Designing a minibinder against a bacterial rhodanese-like domain

Target sequence: MQTLTAEQLRRVIEGPQRVPVINVLDQDSYEQKHIPESVSVPLSEPNFVDQVDEQVSNCTDPVVVYCASSSCDASERAAEKLERAGFTGVRDFEAGVEGWAEAGYRLEGEGESRPN

Starting binder sequence: NYVSEEELRRLLRYLLFAIAEVFGLSKEEARRMMEDYFEKGYALSLMQKVIEYAFENGKEEMERKVLEAANAYRRYKRQQ

The two are predicted to dock like this:
């Protein structure tokens, strides 16, 4: 399974190719704070794999998954489920929401405030 | 790349027997479960559960064939 750094993920998000970035935490956690341009597909959803498949145009398209932090194993488990189901372009952003913020990048969500 | 309806039906027939074994169901119960999952849009997640079971229990043929079914299903959906 492939991983990536916060800088690599930033380049993916800012790049020309649309790459789905999947937050696998519950919906409430996503709504409070999440990486910009990411979408919510909770790992706990019974149709998790089907929902992720709806995000890609080709069976081999790249997909990034992430969760809360490097101590959260949900994104690794999500990546494994997808790989077993035949996804070949899955990468795990292991540092998660916490690692994104630690790299100095902005988060979005209801719990995030913005200076003027 | 192209997946015919006949090829998909063959793969899904194998999936039916795999579901029955994995979940300890009768053939009739497995068919109802499979139909319910497919109708609700849960097909790939169901196949993933079967693949996971097959991997954990050393059932290599089941793992390979159900993965083949999942790949064929994903391609077939995109043909539609």
């Amino acid at each position: 399974m492939q991983t990536l750094t916060a800088e690599q993920l930033r380049r993916v998000i800012e790049g020309p190719q649309r790459v789905p970035v999947i937050n696998v935490l519950d919906q409430d956690s996503y709504e409070q704070k999440h990486i910009p341009e990411s979408v919510s597909v909770p790992l706990s959803e019974p149709n998790f794999v089907d929902q992720v498949d709806e995000q890609v145009s080709n069976c081999t398209d790249p997909v990034v998954v992430y969760c809360a932090s490097s101590s959260c194993d949900a994104s690794e488990r999500a990546a494994e489920k997808l790989e077993r189901a035949g996804f070949t372009g899955v990468r795990d952003f292991e540092a998660g929401v916490e690692g994104w913020a630690e790299a100095g990048y902005r988060l979005e969500g209801e719990g995030e405030s913005r200076p003027n | 790349n192209y997946v015919s309806e006949e090829e998909l039906r063959r793969l899904l027939r194998y999936l039916l027997f795999a579901i029955a074994e994995v979940f300890g169901l009768s053939k009739e119960e497995a068919r109802r479960m499979m139909e319910d999952y497919f109708e609700k849009g849960y097909a790939l997640s169901l196949m993933q559960k079967v693949i996971e079971y097959a991997f954990e229990n050393g059932k290599e043929e089941m793992e390979r064939k159900v993965l083949e079914a999942a790949n064929a299903y994903r391609r077939y959906k995109r043909q539609q």

The site runs from target P46 through V49, D50 and D53 to the loop at V56–C59, and includes K81, R84, A85, G86 and F87. The 80-residue binder meets it with helices 3 and 4. All structures and outcomes here are computed, with no affinity measurements behind them. Each candidate carries substitutions in the binder and is compared with the running best.

1. What does R75->I do, given that this helix 4 arginine only grazes target C59? Prediction: it is beneficial, and becomes the running best. I75 grazes C59 too, so the contacts do not explain the gain.

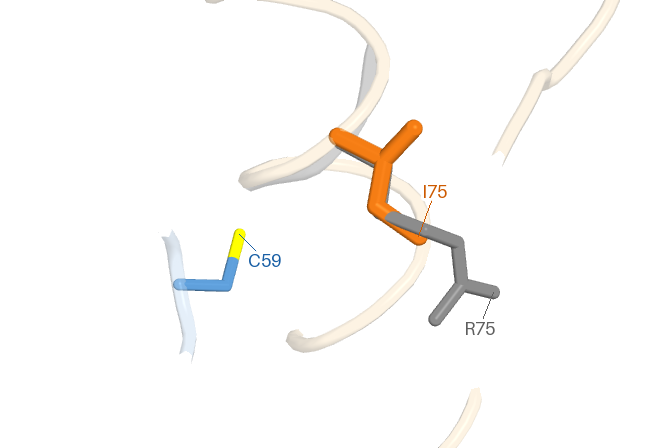
R75->I beside target C59, with the old side chain gray, the new one orange and target residues blue. Only one of the repeated predictions is pictured each time, with dashes for its possible hydrogen bonds; the description keeps to bonds found in a majority of the models.

2. How does G41->M/L44->W fare? Loop residue G41 brushes target N47 and D50, while L44 in helix 3 rests on target V49, D50 and D53. Prediction: the calculation strongly disfavors the pair. No reliable binding arrangement emerges. Tryptophan may be too bulky, or the loop may need glycine's flexibility.

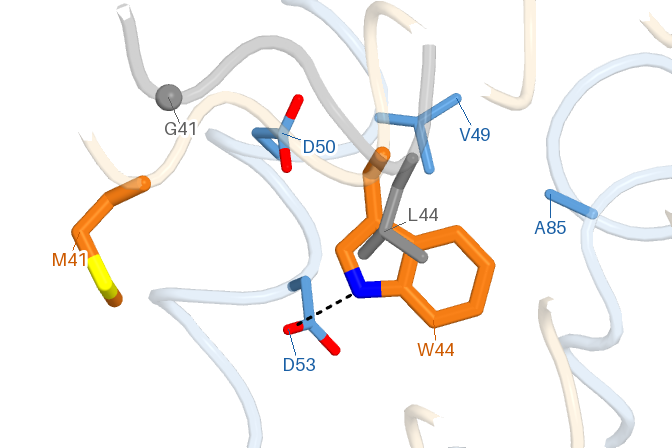
G41->M/L44->W, with target V49, D50, D53 and A85.

3. What about Q48->E/F55->E in helix 3? Q48 lies against target V49, K81 and A85, and F55 against target R84. Prediction: the pair stabilizes the complex and is carried forward. E48 forms salt bridges with target K81 and R84, E55 forms one with R84, and binder E52 now touches R84 as well. Matching this basic patch with acids probably helps, though neither substitution can be credited alone.

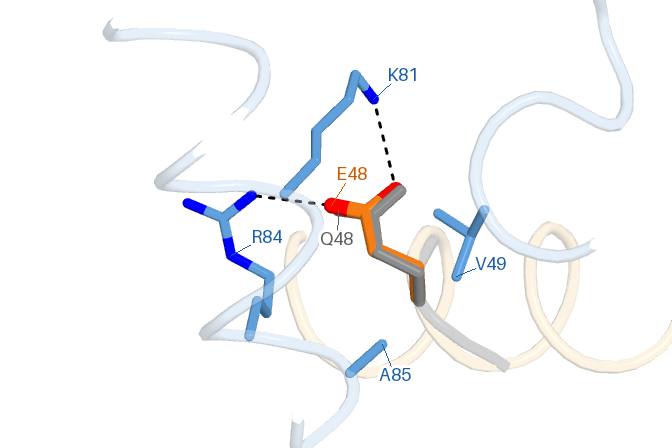
Q48->E, with target V49, K81, R84 and A85.

4. Does R13->N/Y42->H matter? R13 in helix 1 has no lasting target contact, and Y42 in helix 3 sits against target P46 and N47. Prediction: the calculation favors this candidate, and both substitutions join the running best. H42 keeps the same partners and N13 stays off the interface, leaving the improvement unexplained.

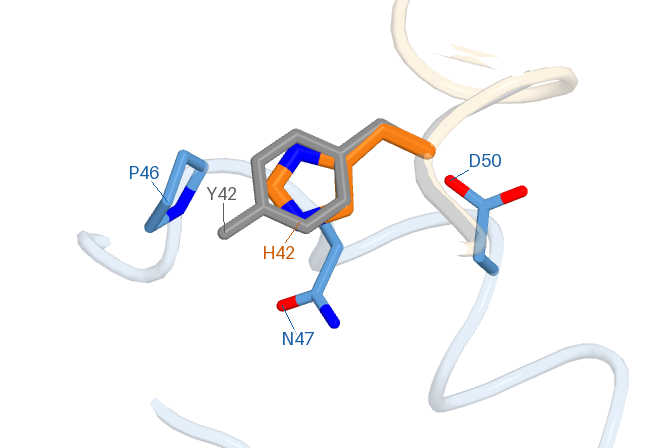
Y42->H, with target P46, N47 and D50.

5. What follows from E52->I/N71->Q? E52 now forms a salt bridge with target R84, while N71 in helix 4 skims target A85 and G86. Prediction: the pair is very harmful. I52 loses hold of the target, Q71 only skims G86, and binder S45 and E48 lose contacts with target V49. The missing salt bridge is a plausible cause.

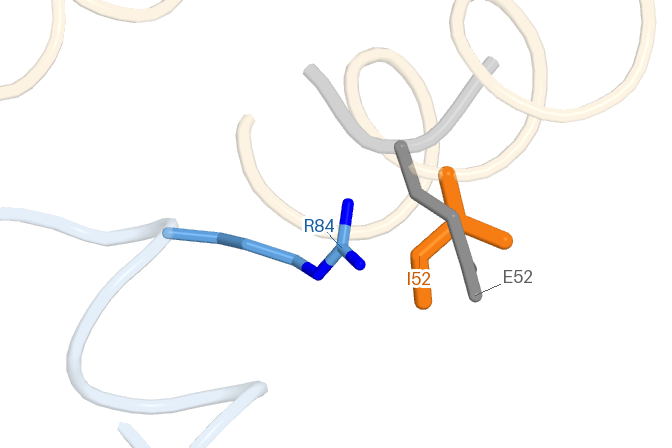
E52->I, with target R84.

6. How does G41->P/L44->I compare? G41 lightly contacts target N47 and D50, and L44 lies on target V49, D50 and D53, its backbone hydrogen-bonding to D50. Prediction: the complex is greatly destabilized. Its geometry becomes uncertain. Rigid proline or β-branched isoleucine could distort the approach to helix 3.

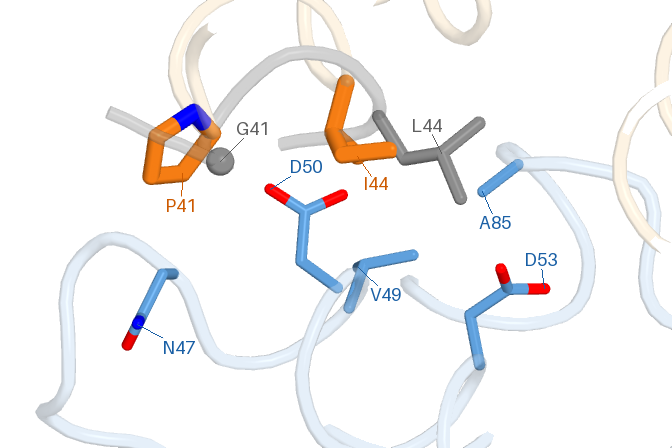
G41->P/L44->I, with target N47, V49, D50, D53 and A85.

7. What happens with L67->Y/N71->E in helix 4? Both original residues graze target A85 and G86, and L67 also grazes target R84. Prediction: the pair is strongly deleterious. Y67 settles against R84 and G86, and binder R74 gains a hydrogen bond to the G86 backbone, but E71 has no lasting contact and binder E48 leaves A85. The new contacts may come at the cost of the overall fit.

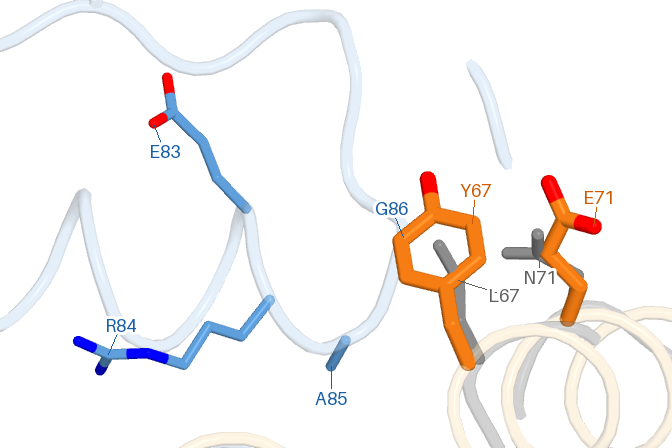
L67->Y/N71->E, with target E83, R84, A85 and G86.

8. What is the effect of E48->R/A70->N? E48 bridges target K81 and R84, and A70 in helix 4 just reaches target A85. Prediction: the calculation heavily disfavors it. The binder finds no dependable placement. Arginine beside two positive target residues probably causes repulsion, although N70 may contribute.

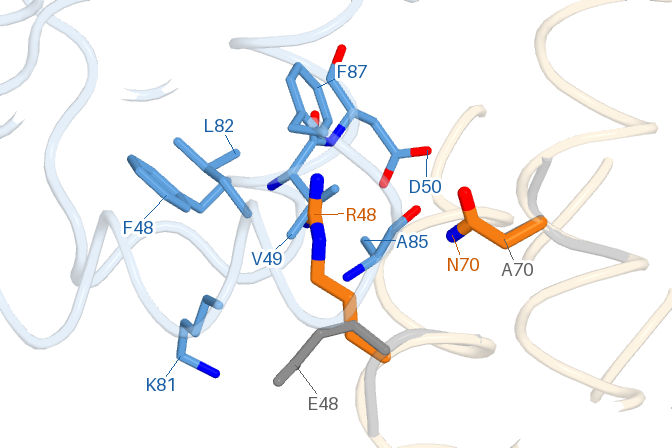
E48->R/A70->N overlaid on the earlier design's pose, with target residues including V49, K81 and A85.

9. Where does E48->Q/R78->I lead? E48 pairs with target K81 and R84. R78 in helix 4 pairs with target D53 and hydrogen-bonds to the backbone of target D53, V56 and S57. Prediction: the pair is highly destabilizing. No trustworthy complex results. The starting design accommodates Q48, which casts suspicion on I78, a side chain that cannot donate hydrogen bonds.

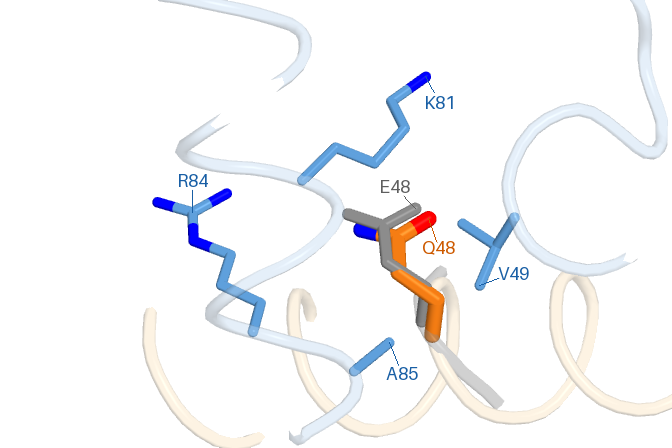
E48->Q, with target V49, K81, R84 and A85.

10. And E48->T/R74->I? E48 engages target K81 and R84. R74 in helix 4 lies on target C59 and F87, with a salt bridge to target D53 and a hydrogen bond to the C59 backbone. Prediction: this candidate is markedly harmful. T48 touches only target V49, and I74 keeps C59 and F87 without the polar bonds. Binder E52 picks up a salt bridge to K81, but this apparently cannot offset the lost charge pairs.

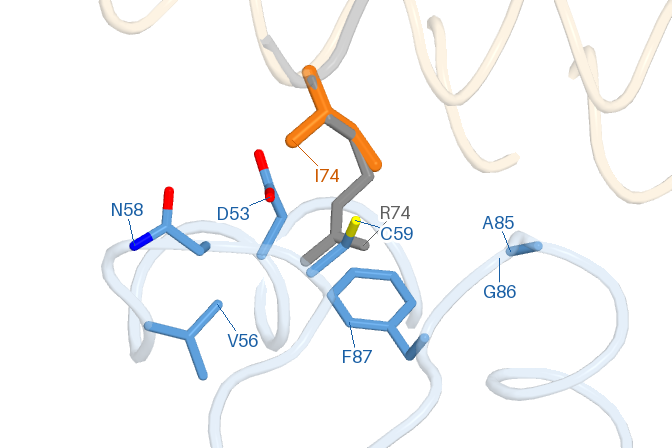
R74->I, with target residues including D53, C59 and F87.

11. What does E48->D/R78->E bring? E48 pairs with target K81 and R84, and R78 with target D53. Prediction: the calculation comes down strongly against it. The binder's position is left unresolved. Aspartate keeps the charge but may lack the reach, while E78 would probably repel D53.

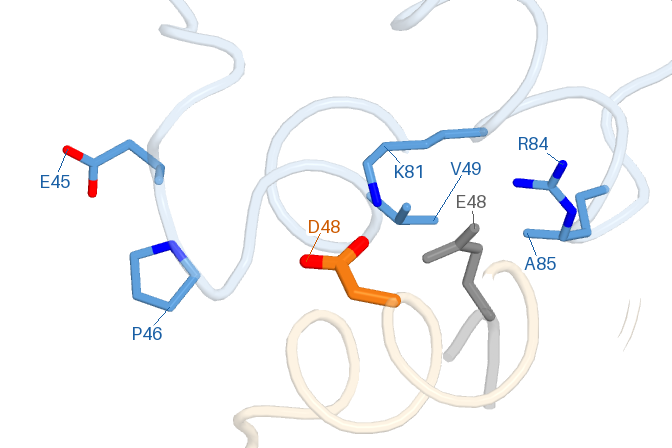
E48->D overlaid on the earlier design's pose, with target residues including V49, K81, R84 and A85.

12. How does the complex respond to S45->Q/E55->Q? S45 in helix 3 hydrogen-bonds to target D50 and to the backbone of target P46 and V49, and E55 pairs with target R84. Prediction: it is severely destabilized. There is no convincing docked structure. Glutamine may be too long for serine's close-fitting bonds, and Q55 cannot form a salt bridge.

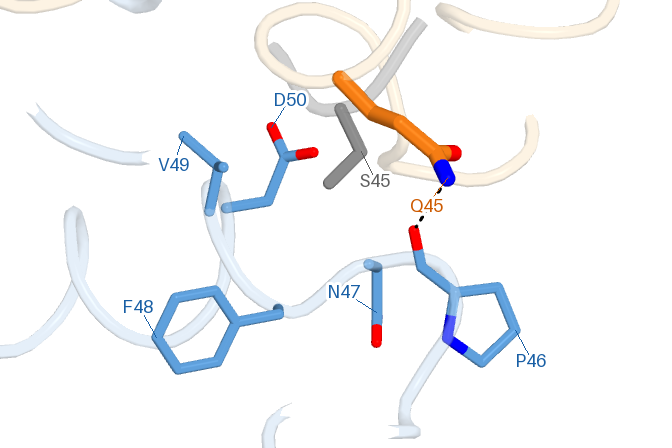
S45->Q, with target P46, N47, F48, V49 and D50.

13. What comes of L44->I/R74->V? Both original residues contact target D53, with L44 also on target V49 and D50, and R74 on target C59 and F87. Prediction: the pair is highly deleterious. No binding mode is well supported. Valine cannot supply arginine's polar bonds, and isoleucine may fit poorly, but their effects cannot be separated.

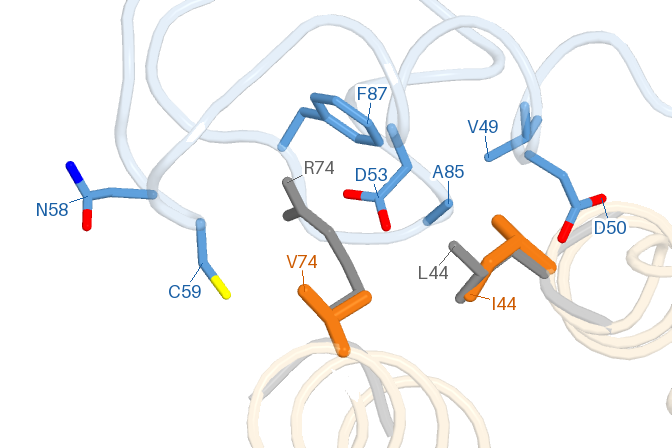
L44->I/R74->V overlaid on the earlier design's pose, with target residues including V49, D50, D53, C59 and F87.

14. What of E48->W/I51->E? E48 forms salt bridges with target K81 and R84, and I51 in helix 3 leans on R84. Prediction: it is strongly disfavored. The complex cannot be modelled with confidence. An acid at 51 apparently cannot make up for a bulky, uncharged residue at 48, and may itself spoil useful nonpolar contact.

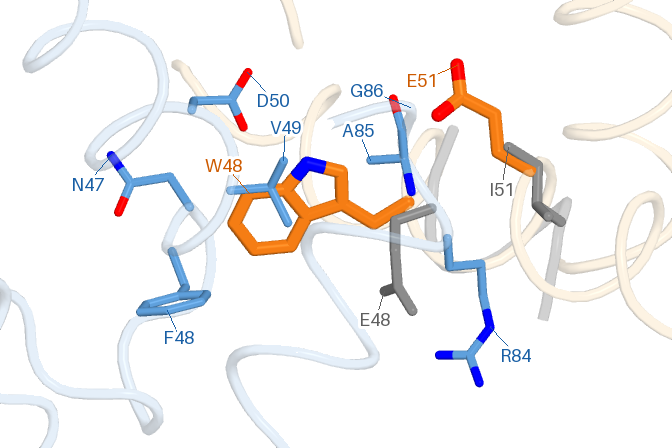
E48->W/I51->E overlaid on the earlier design's pose, with target residues including V49, D50, R84 and A85.

15. What does E48->G/E52->I produce? Both glutamates pair with target R84, and E48 also with target K81. Prediction: the pair does great harm. G48 makes no persistent contact, and I52 only brushes R84. The lost salt bridges probably matter, and glycine may also weaken the helix.

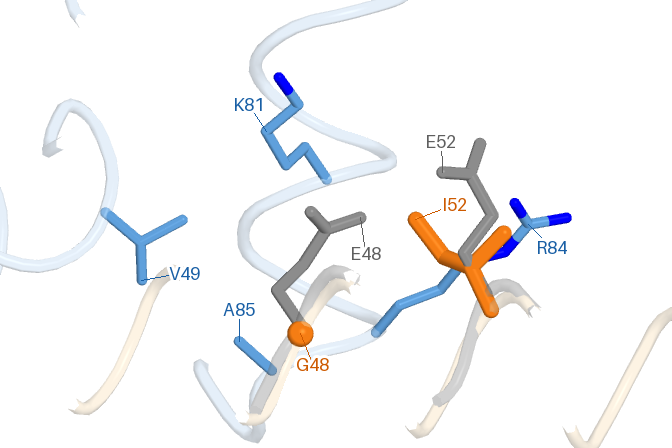
E48->G/E52->I, with target V49, K81, R84 and A85.

16. How does I51->M/E52->H turn out? Both original residues rest against target R84, E52 through a salt bridge. Prediction: it is sharply deleterious. No clear bound arrangement is found. Histidine lacks the negative charge, as isoleucine does at this position, though the more flexible M51 could share responsibility.

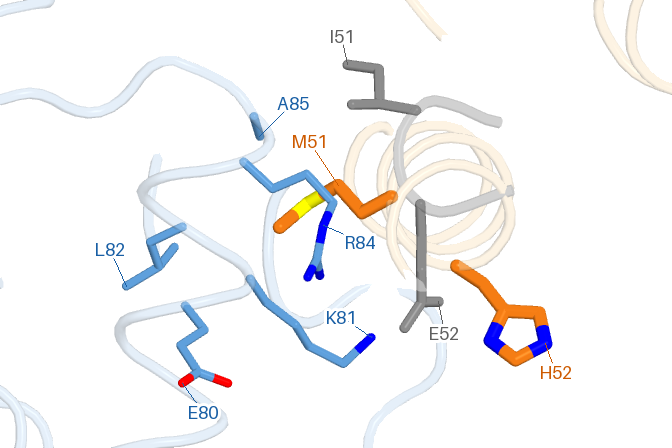
I51->M/E52->H overlaid on the earlier design's pose, with target residues including K81, R84 and A85.

The best design overall is candidate 4, carrying R13->N/Y42->H/Q48->E/F55->E/R75->I. The calculation favors it strongly over the start and models its interface with confidence.

Final binder sequence: NYVSEEELRRLLNYLLFAIAEVFGLSKEEARRMMEDYFEKGHALSLMEKVIEYAEENGKEEMERKVLEAANAYRIYKRQQ

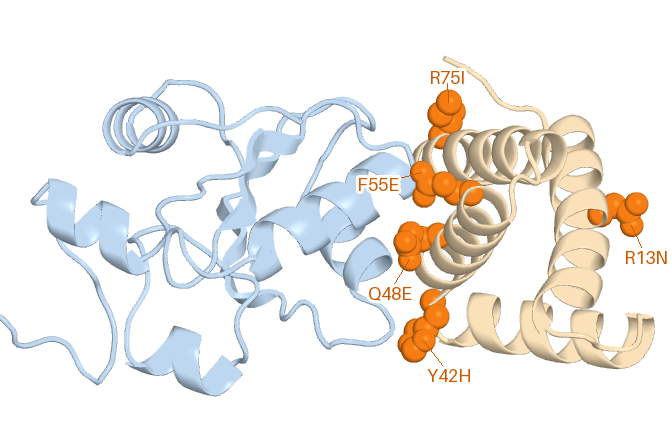
The whole final complex, with the target pale blue, the binder pale orange and side chains that differ from the start as orange spheres.

What does this target want from a binder? The predictions favor complementary charges on two patches: glutamates at binder 48, 52 and 55 facing target K81 and R84, and binder R74, K77 and R78 around target D53. The two arginines also hydrogen-bond to the backbone of the neighboring target loop.

Between the patches, the favored design anchors helix 3 on target D50 through the backbone of binder 43–45 and a small, hydrogen-bonding S45. Binder L44 and I51 supply nonpolar contact with target V49 and R84 respectively, and H42 covers target P46 and N47.

The predictions discourage removing or reversing those charges, enlarging 45, replacing G41 and L44, or putting tyrosine at 67 alongside glutamate at 71. Because these substitutions come in pairs, the preference at any single position remains an inference.